User: The target is UPF0235 protein SCH01S_09_00140 from Sphingomonas.

Target sequence: MTTLWSHTPDGLLLTVCVTPKASRTAITGTTPLPDGRTALTVRLAAPPVDGAPNTELTTFLAKALGVPKSAITLASGQTARVKTLRIEGPAEAVAGRLCGALER

Starting nanobody: QVQLQESGGGLVQAGGSLRLSCAASGSISSINVGGWYRQAPGKQREFVAISAGRYTSYAGSVKGRFTISRDNAKNTVYLQMNSLEPEDTAVYYCNVYDNGRTYWGQGTQVTVSA

Expert: All structures and binding effects here are predicted by computation, not measured.

User: What do the binder mutations S57Y and Y58L do in CDR2?

Expert: S57 rests against target W5, while Y58 grazes target M1. The pair is predicted to diminish binding sharply. No reliable pose emerges, so contacts cannot explain why.

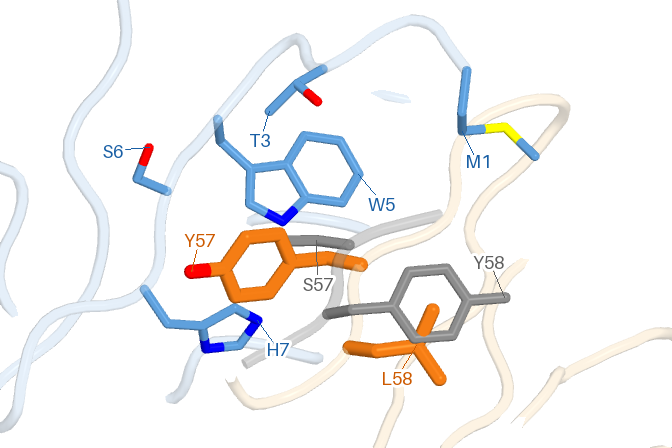
S57Y and Y58L near target M1 and W5, with old side chains gray, new ones orange and target residues blue. Here and below, any dashes link polar atoms that lie close in one sampled model; only those that persist from model to model count as bonds in the text.

User: What about Y55R in CDR2 with N95S in CDR3?

Expert: Y55 lies against target L4, W5, C99 and L102, and N95 hydrogen-bonds to target E92. This design is expected to be a much weaker binder. Its placement is uncertain, but serine may be too short to reach the glutamate.

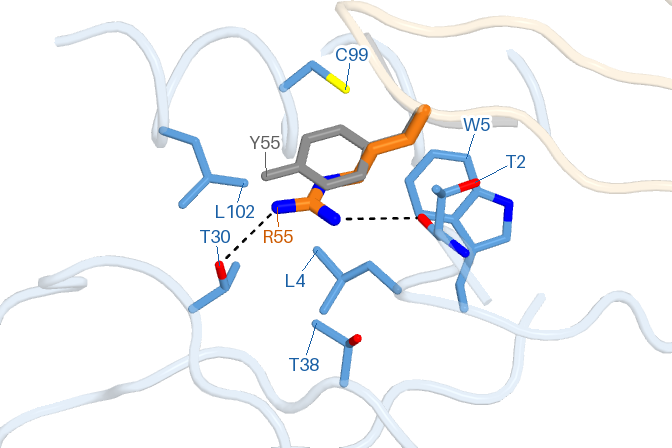
Y55R near target L4, W5, C99 and L102.

User: And I50F with Y55Q?

Expert: I50, in CDR2, touches target W5 and E92, and Y55 covers the hydrophobic patch around W5. The predicted loss is large. There is no dependable pose, though phenylalanine could crowd the space at 50.

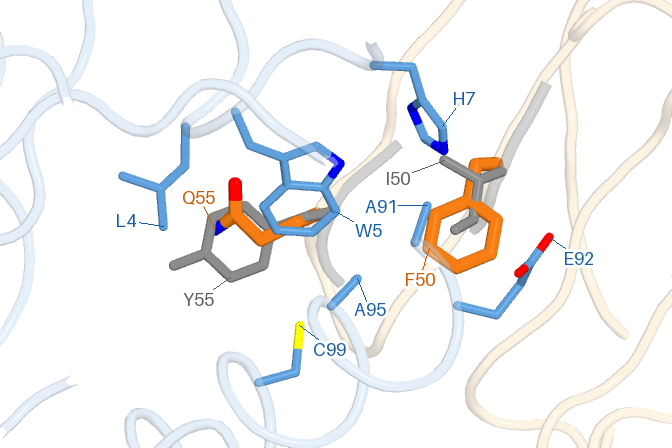
I50F and Y55Q near target W5 and E92.

User: How about G53F with Y55D?

Expert: G53, also in CDR2, skims target C99 and E103, beside the patch under Y55. These mutations are predicted to be very damaging. The binder finds no clear position; added bulk or a charge on a nonpolar surface could be responsible.

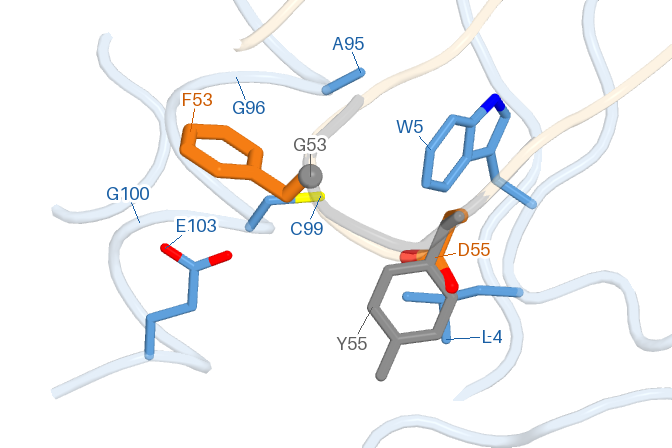
G53F and Y55D laid onto the earlier pose, near target W5, C99 and E103.

User: What happens with T56S and S57D?

Expert: In CDR2, T56 brushes target M1 and T2, and S57 leans on target W5. The pair is predicted to boost binding and gives the best design so far. S56 forms a backbone-to-backbone hydrogen bond with target T2, while D57 meets target S6 and hydrogen-bonds to the backbone of H7. These bonds probably secure the loop along the target strand, though neither mutation is tested alone.

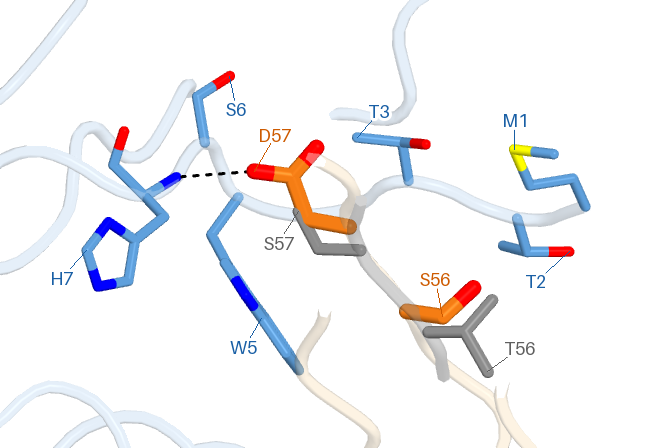
T56S and S57D near target T2, S6 and H7.

User: Keeping those, what does I50L do?

Expert: I50 now touches A91 and E92 on the target helix. Leucine brings a predicted gain and is carried forward. It keeps those contacts and also reaches target W5, suggesting that moving the side-chain branch outward better fills the space between helix and strand.

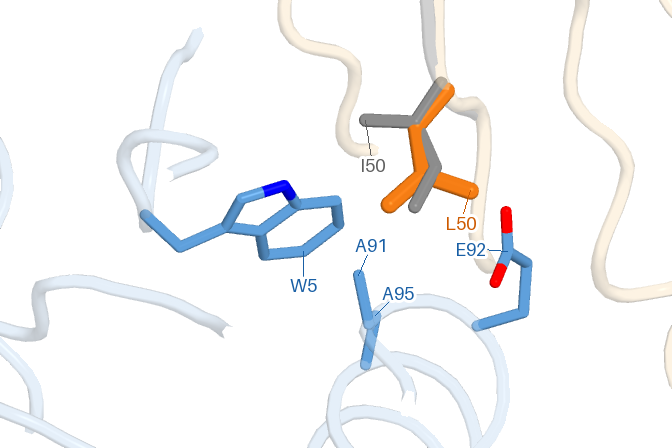
I50L near target W5, A91 and E92.

User: What if Y55N and T102I are added?

Expert: Y55 contacts target T2, L4, W5, C99 and L102, while the binder's T102, in CDR3, hardly reaches target E92. The combination is predicted to be advantageous and becomes the best design so far. N55 sits against target W5 and hydrogen-bonds to its backbone, and I102 settles against E92. Binder D57 and Y97 gain packing with target H7 and G96 respectively, although framework Y37 loses its hydrogen bond to H7. The new contacts may outweigh the lost aromatic surface, but the credit cannot be divided.

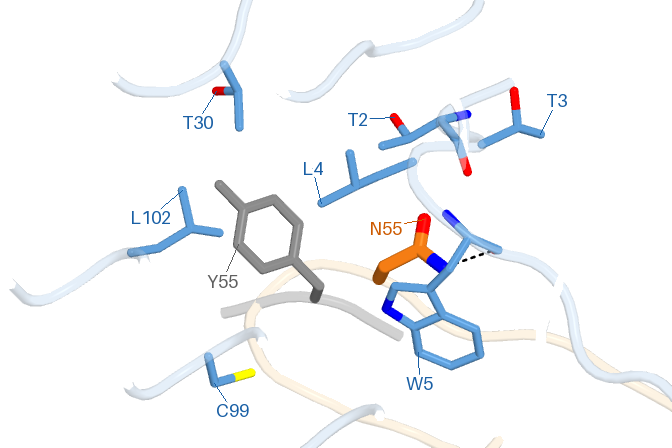
Y55N near target L4, W5 and C99.

User: From there, how does Y97G fare?

Expert: Y97, in CDR3, lies across target E92, A93 and G96. Glycine is predicted to diminish binding greatly. It makes no lasting target contact, which suggests the ring's coverage of the helix matters.

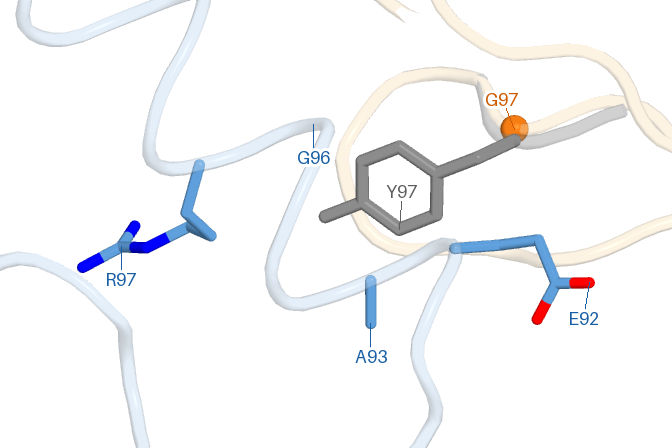
Y97G near target E92, A93 and G96.

User: And N55M with N95R?

Expert: N55 hydrogen-bonds to the backbone of target W5, and N95 to target E92. A much weaker binder is expected. M55 touches target L4 and W5 without the hydrogen bond. R95 forms a salt bridge with E92, but binder I102 loses its packing there, as does D57 on target H7. The charge pairing apparently cannot make up for these losses.

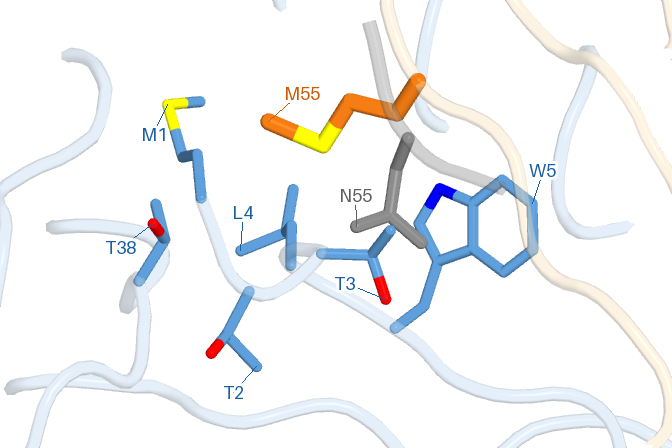
N55M near target L4 and W5.

User: What about N95K alone?

Expert: It replaces the small amide bonded to target E92, and the predicted loss is large. Lysine makes a salt bridge with E92, yet binder I102 again loses contact. A long side chain at 95 may disturb the surrounding fit despite its complementary charge.

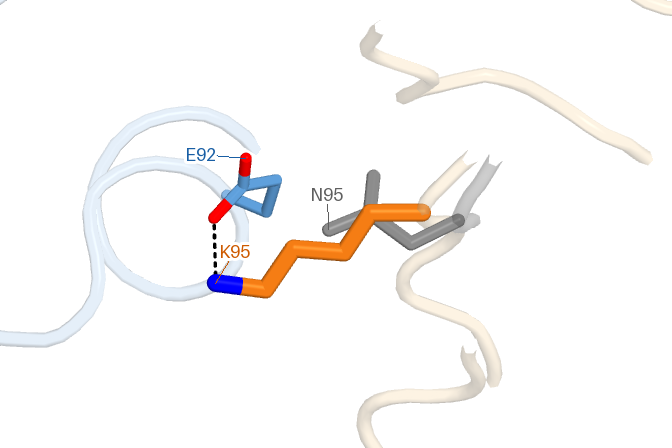
N95K beside target E92.

User: How do D57H and Y97R fare?

Expert: D57 holds target S6 and H7, and Y97 covers the target helix. Together the mutations are predicted to be highly damaging. The pose changes: H57 meets target A95, G96 and C99, while R97 hydrogen-bonds to the backbones of target T28, L102 and R104. The original residues may help set the binder's orientation.

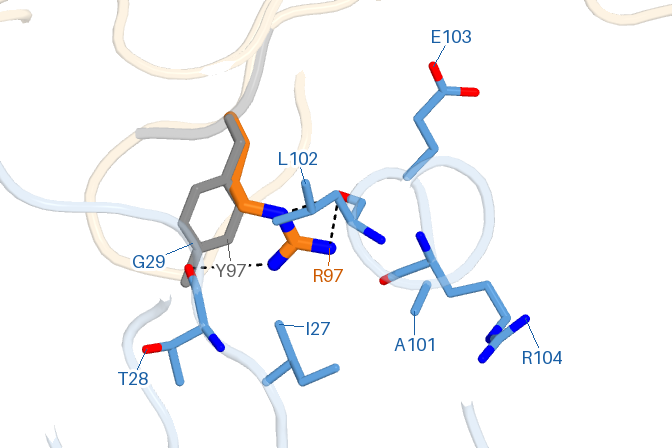
Y97R near target T28, L102 and R104, with the old binder laid onto the new pose.

User: What about L50G with A52F?

Expert: L50 touches target W5, A91 and E92, and its CDR2 neighbour A52 touches target W5 and A95. The pair is predicted to diminish binding severely. No convincing pose results; glycine might leave a cavity, and phenylalanine might not fit where a methyl group does.

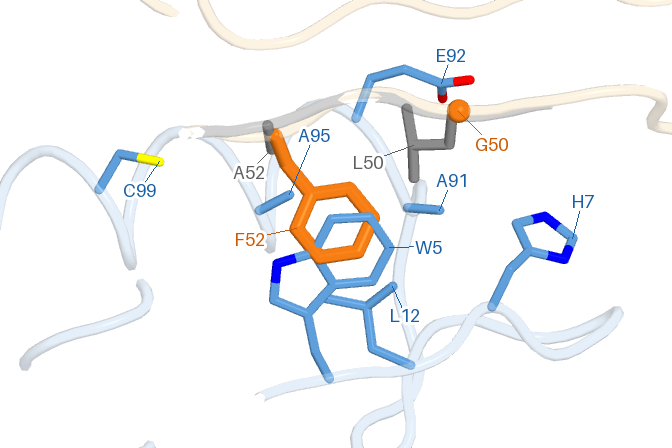
L50G and A52F laid onto the earlier pose, near target W5, A91 and A95.

User: And V33I with D57E?

Expert: V33, in CDR1, rests on target E92, and D57 bonds to the backbone of target H7. This is expected to be a far weaker binder, with no settled pose. Each side chain grows by a carbon, so either site may have little spare room.

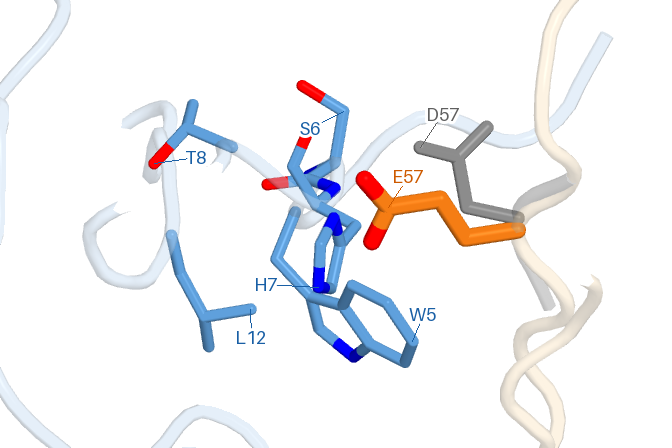
D57E laid onto the earlier pose, near target S6 and H7.

User: What do V33P and Y97F do?

Expert: Both old residues touch target E92, with Y97 extending to A93 and G96. The result is a predicted loss. F97 preserves those contacts, while P33 shifts to target A95 and G96. Proline may be the cause, but the missing tyrosine hydroxyl cannot be excluded.

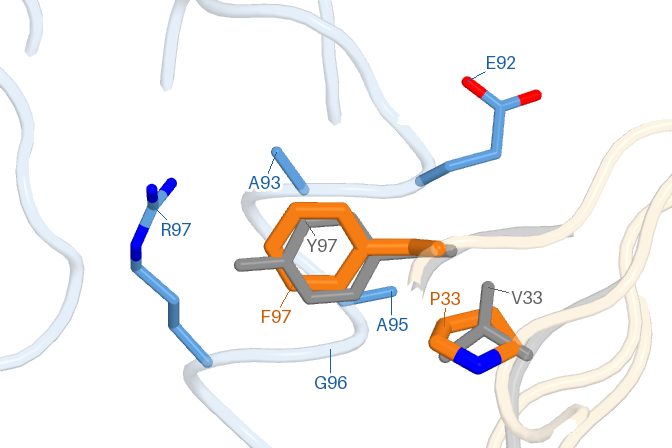
V33P and Y97F near target E92, A95 and G96.

User: How about N55Y with Y97H?

Expert: N55 bonds to the backbone of target W5, and Y97 spans the target helix. The change is predicted to be strongly damaging and leaves the pose unresolved. Tyrosine fits at 55 in earlier designs, so suspicion leans toward the smaller, more polar histidine.

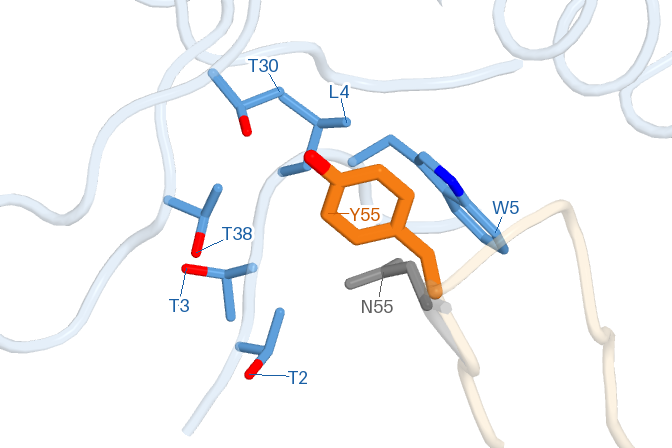
N55Y laid onto the earlier pose, near target L4 and W5.

User: And S56L with Y97L?

Expert: In the best design so far, S56 only grazes target W5, while Y97 meets target E92, A93 and G96. A large loss is predicted. L56 merely brushes target T3, and L97 retains only A93, so a branched side chain seems a poor substitute for the flat ring.

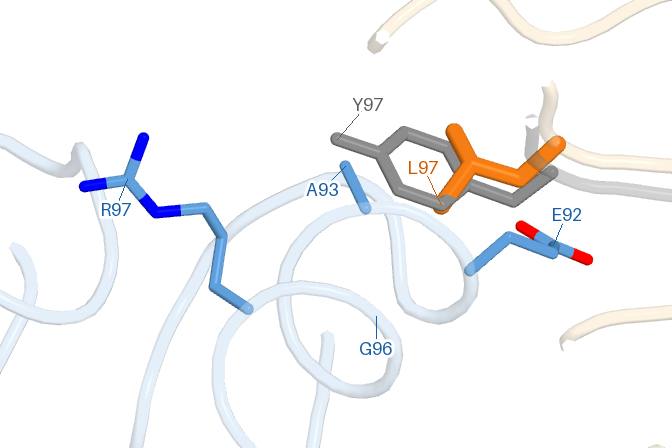
Y97L near target E92, A93 and G96.

User: What happens with A52I and D57A?

Expert: A52 nestles against target W5 and A95, and D57 against target S6 and H7. The pair is predicted to diminish binding steeply. No trustworthy pose appears, but isoleucine may be too bulky, and alanine's side chain cannot hydrogen-bond.

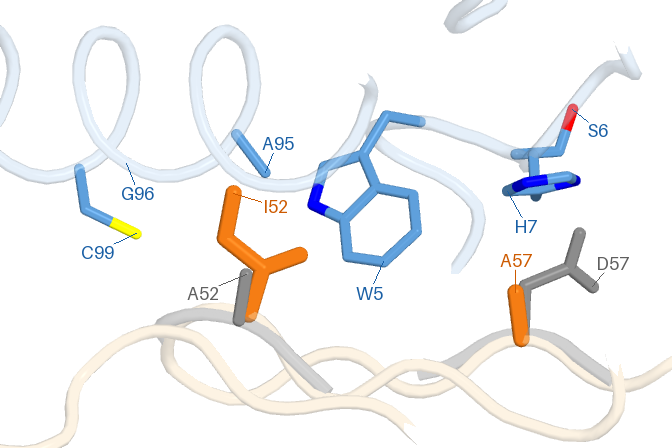
A52I and D57A laid onto the earlier pose, near target W5, H7 and A95.

User: What does Y97Q do alone?

Expert: It replaces the ring lying over target E92, A93 and G96. The design is expected to be a much weaker binder. Glutamine touches only E92, suggesting that a flexible polar side chain cannot cover this surface.

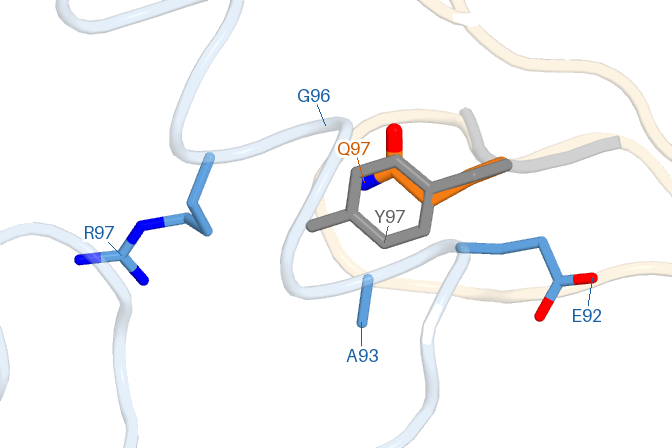
Y97Q near target E92, A93 and G96.

User: And D57N?

Expert: D57 lies against target S6 and H7 and bonds to the H7 backbone. The amide is predicted to diminish binding. N57 keeps that hydrogen bond but rests against target W5 and S6. The charged carboxylate may be the better acceptor, though the contacts do not settle this.

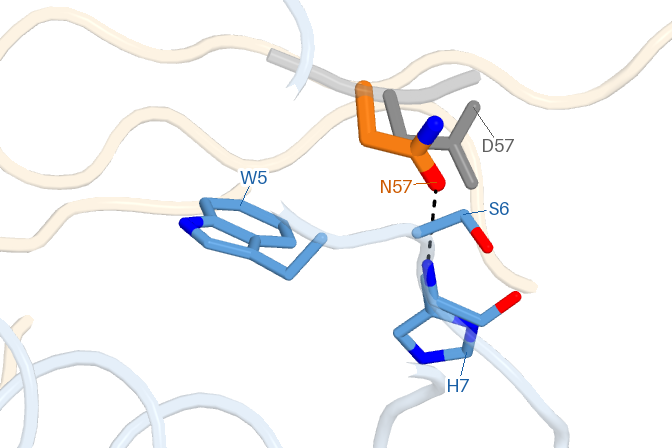
D57N near target W5, S6 and H7.

User: Which design is best overall, and what does this target want?

Expert: The best carries I50L, Y55N, T56S, S57D and T102I. It is expected to be a far stronger binder than the start, and its interface is modelled with confidence.

Final sequence: QVQLQESGGGLVQAGGSLRLSCAASGSISSINVGGWYRQAPGKQREFVALSAGRNSDYAGSVKGRFTISRDNAKNTVYLQMNSLEPEDTAVYYCNVYDNGRIYWGQGTQVTVSA

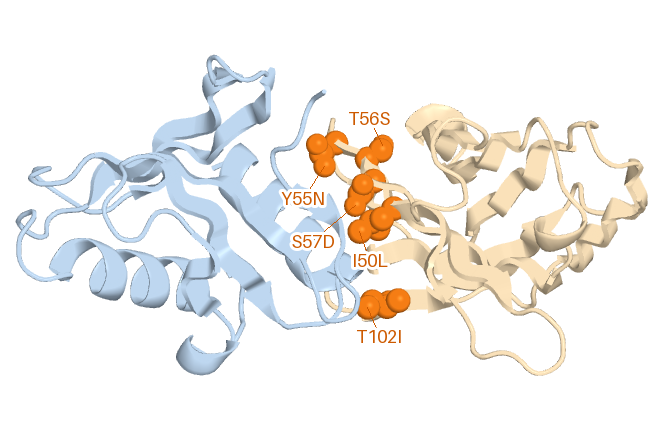
The final complex, with the target pale blue, the binder pale orange and mutated side chains as orange spheres.

Along the target strand from W5 to H7, the predictions favor short polar binder side chains that bond to the backbone: asparagine at 55 and aspartate at 57. Between strand and helix, they favor leucine at 50 beside a small alanine at 52, while framework F47 rests on target H7.

On the helix, they favor surrounding target E92 with neutral hydrogen bonds from binder Y37 and N95 and packing from V33 and I102, with the ring of Y97 covering target A93 and G96. They argue against long positive residues at binder position 95, nonaromatic replacements at 97 and removing the charge at 57. Extra bulk at 52 also looks unfavorable, although that evidence comes only from paired mutations.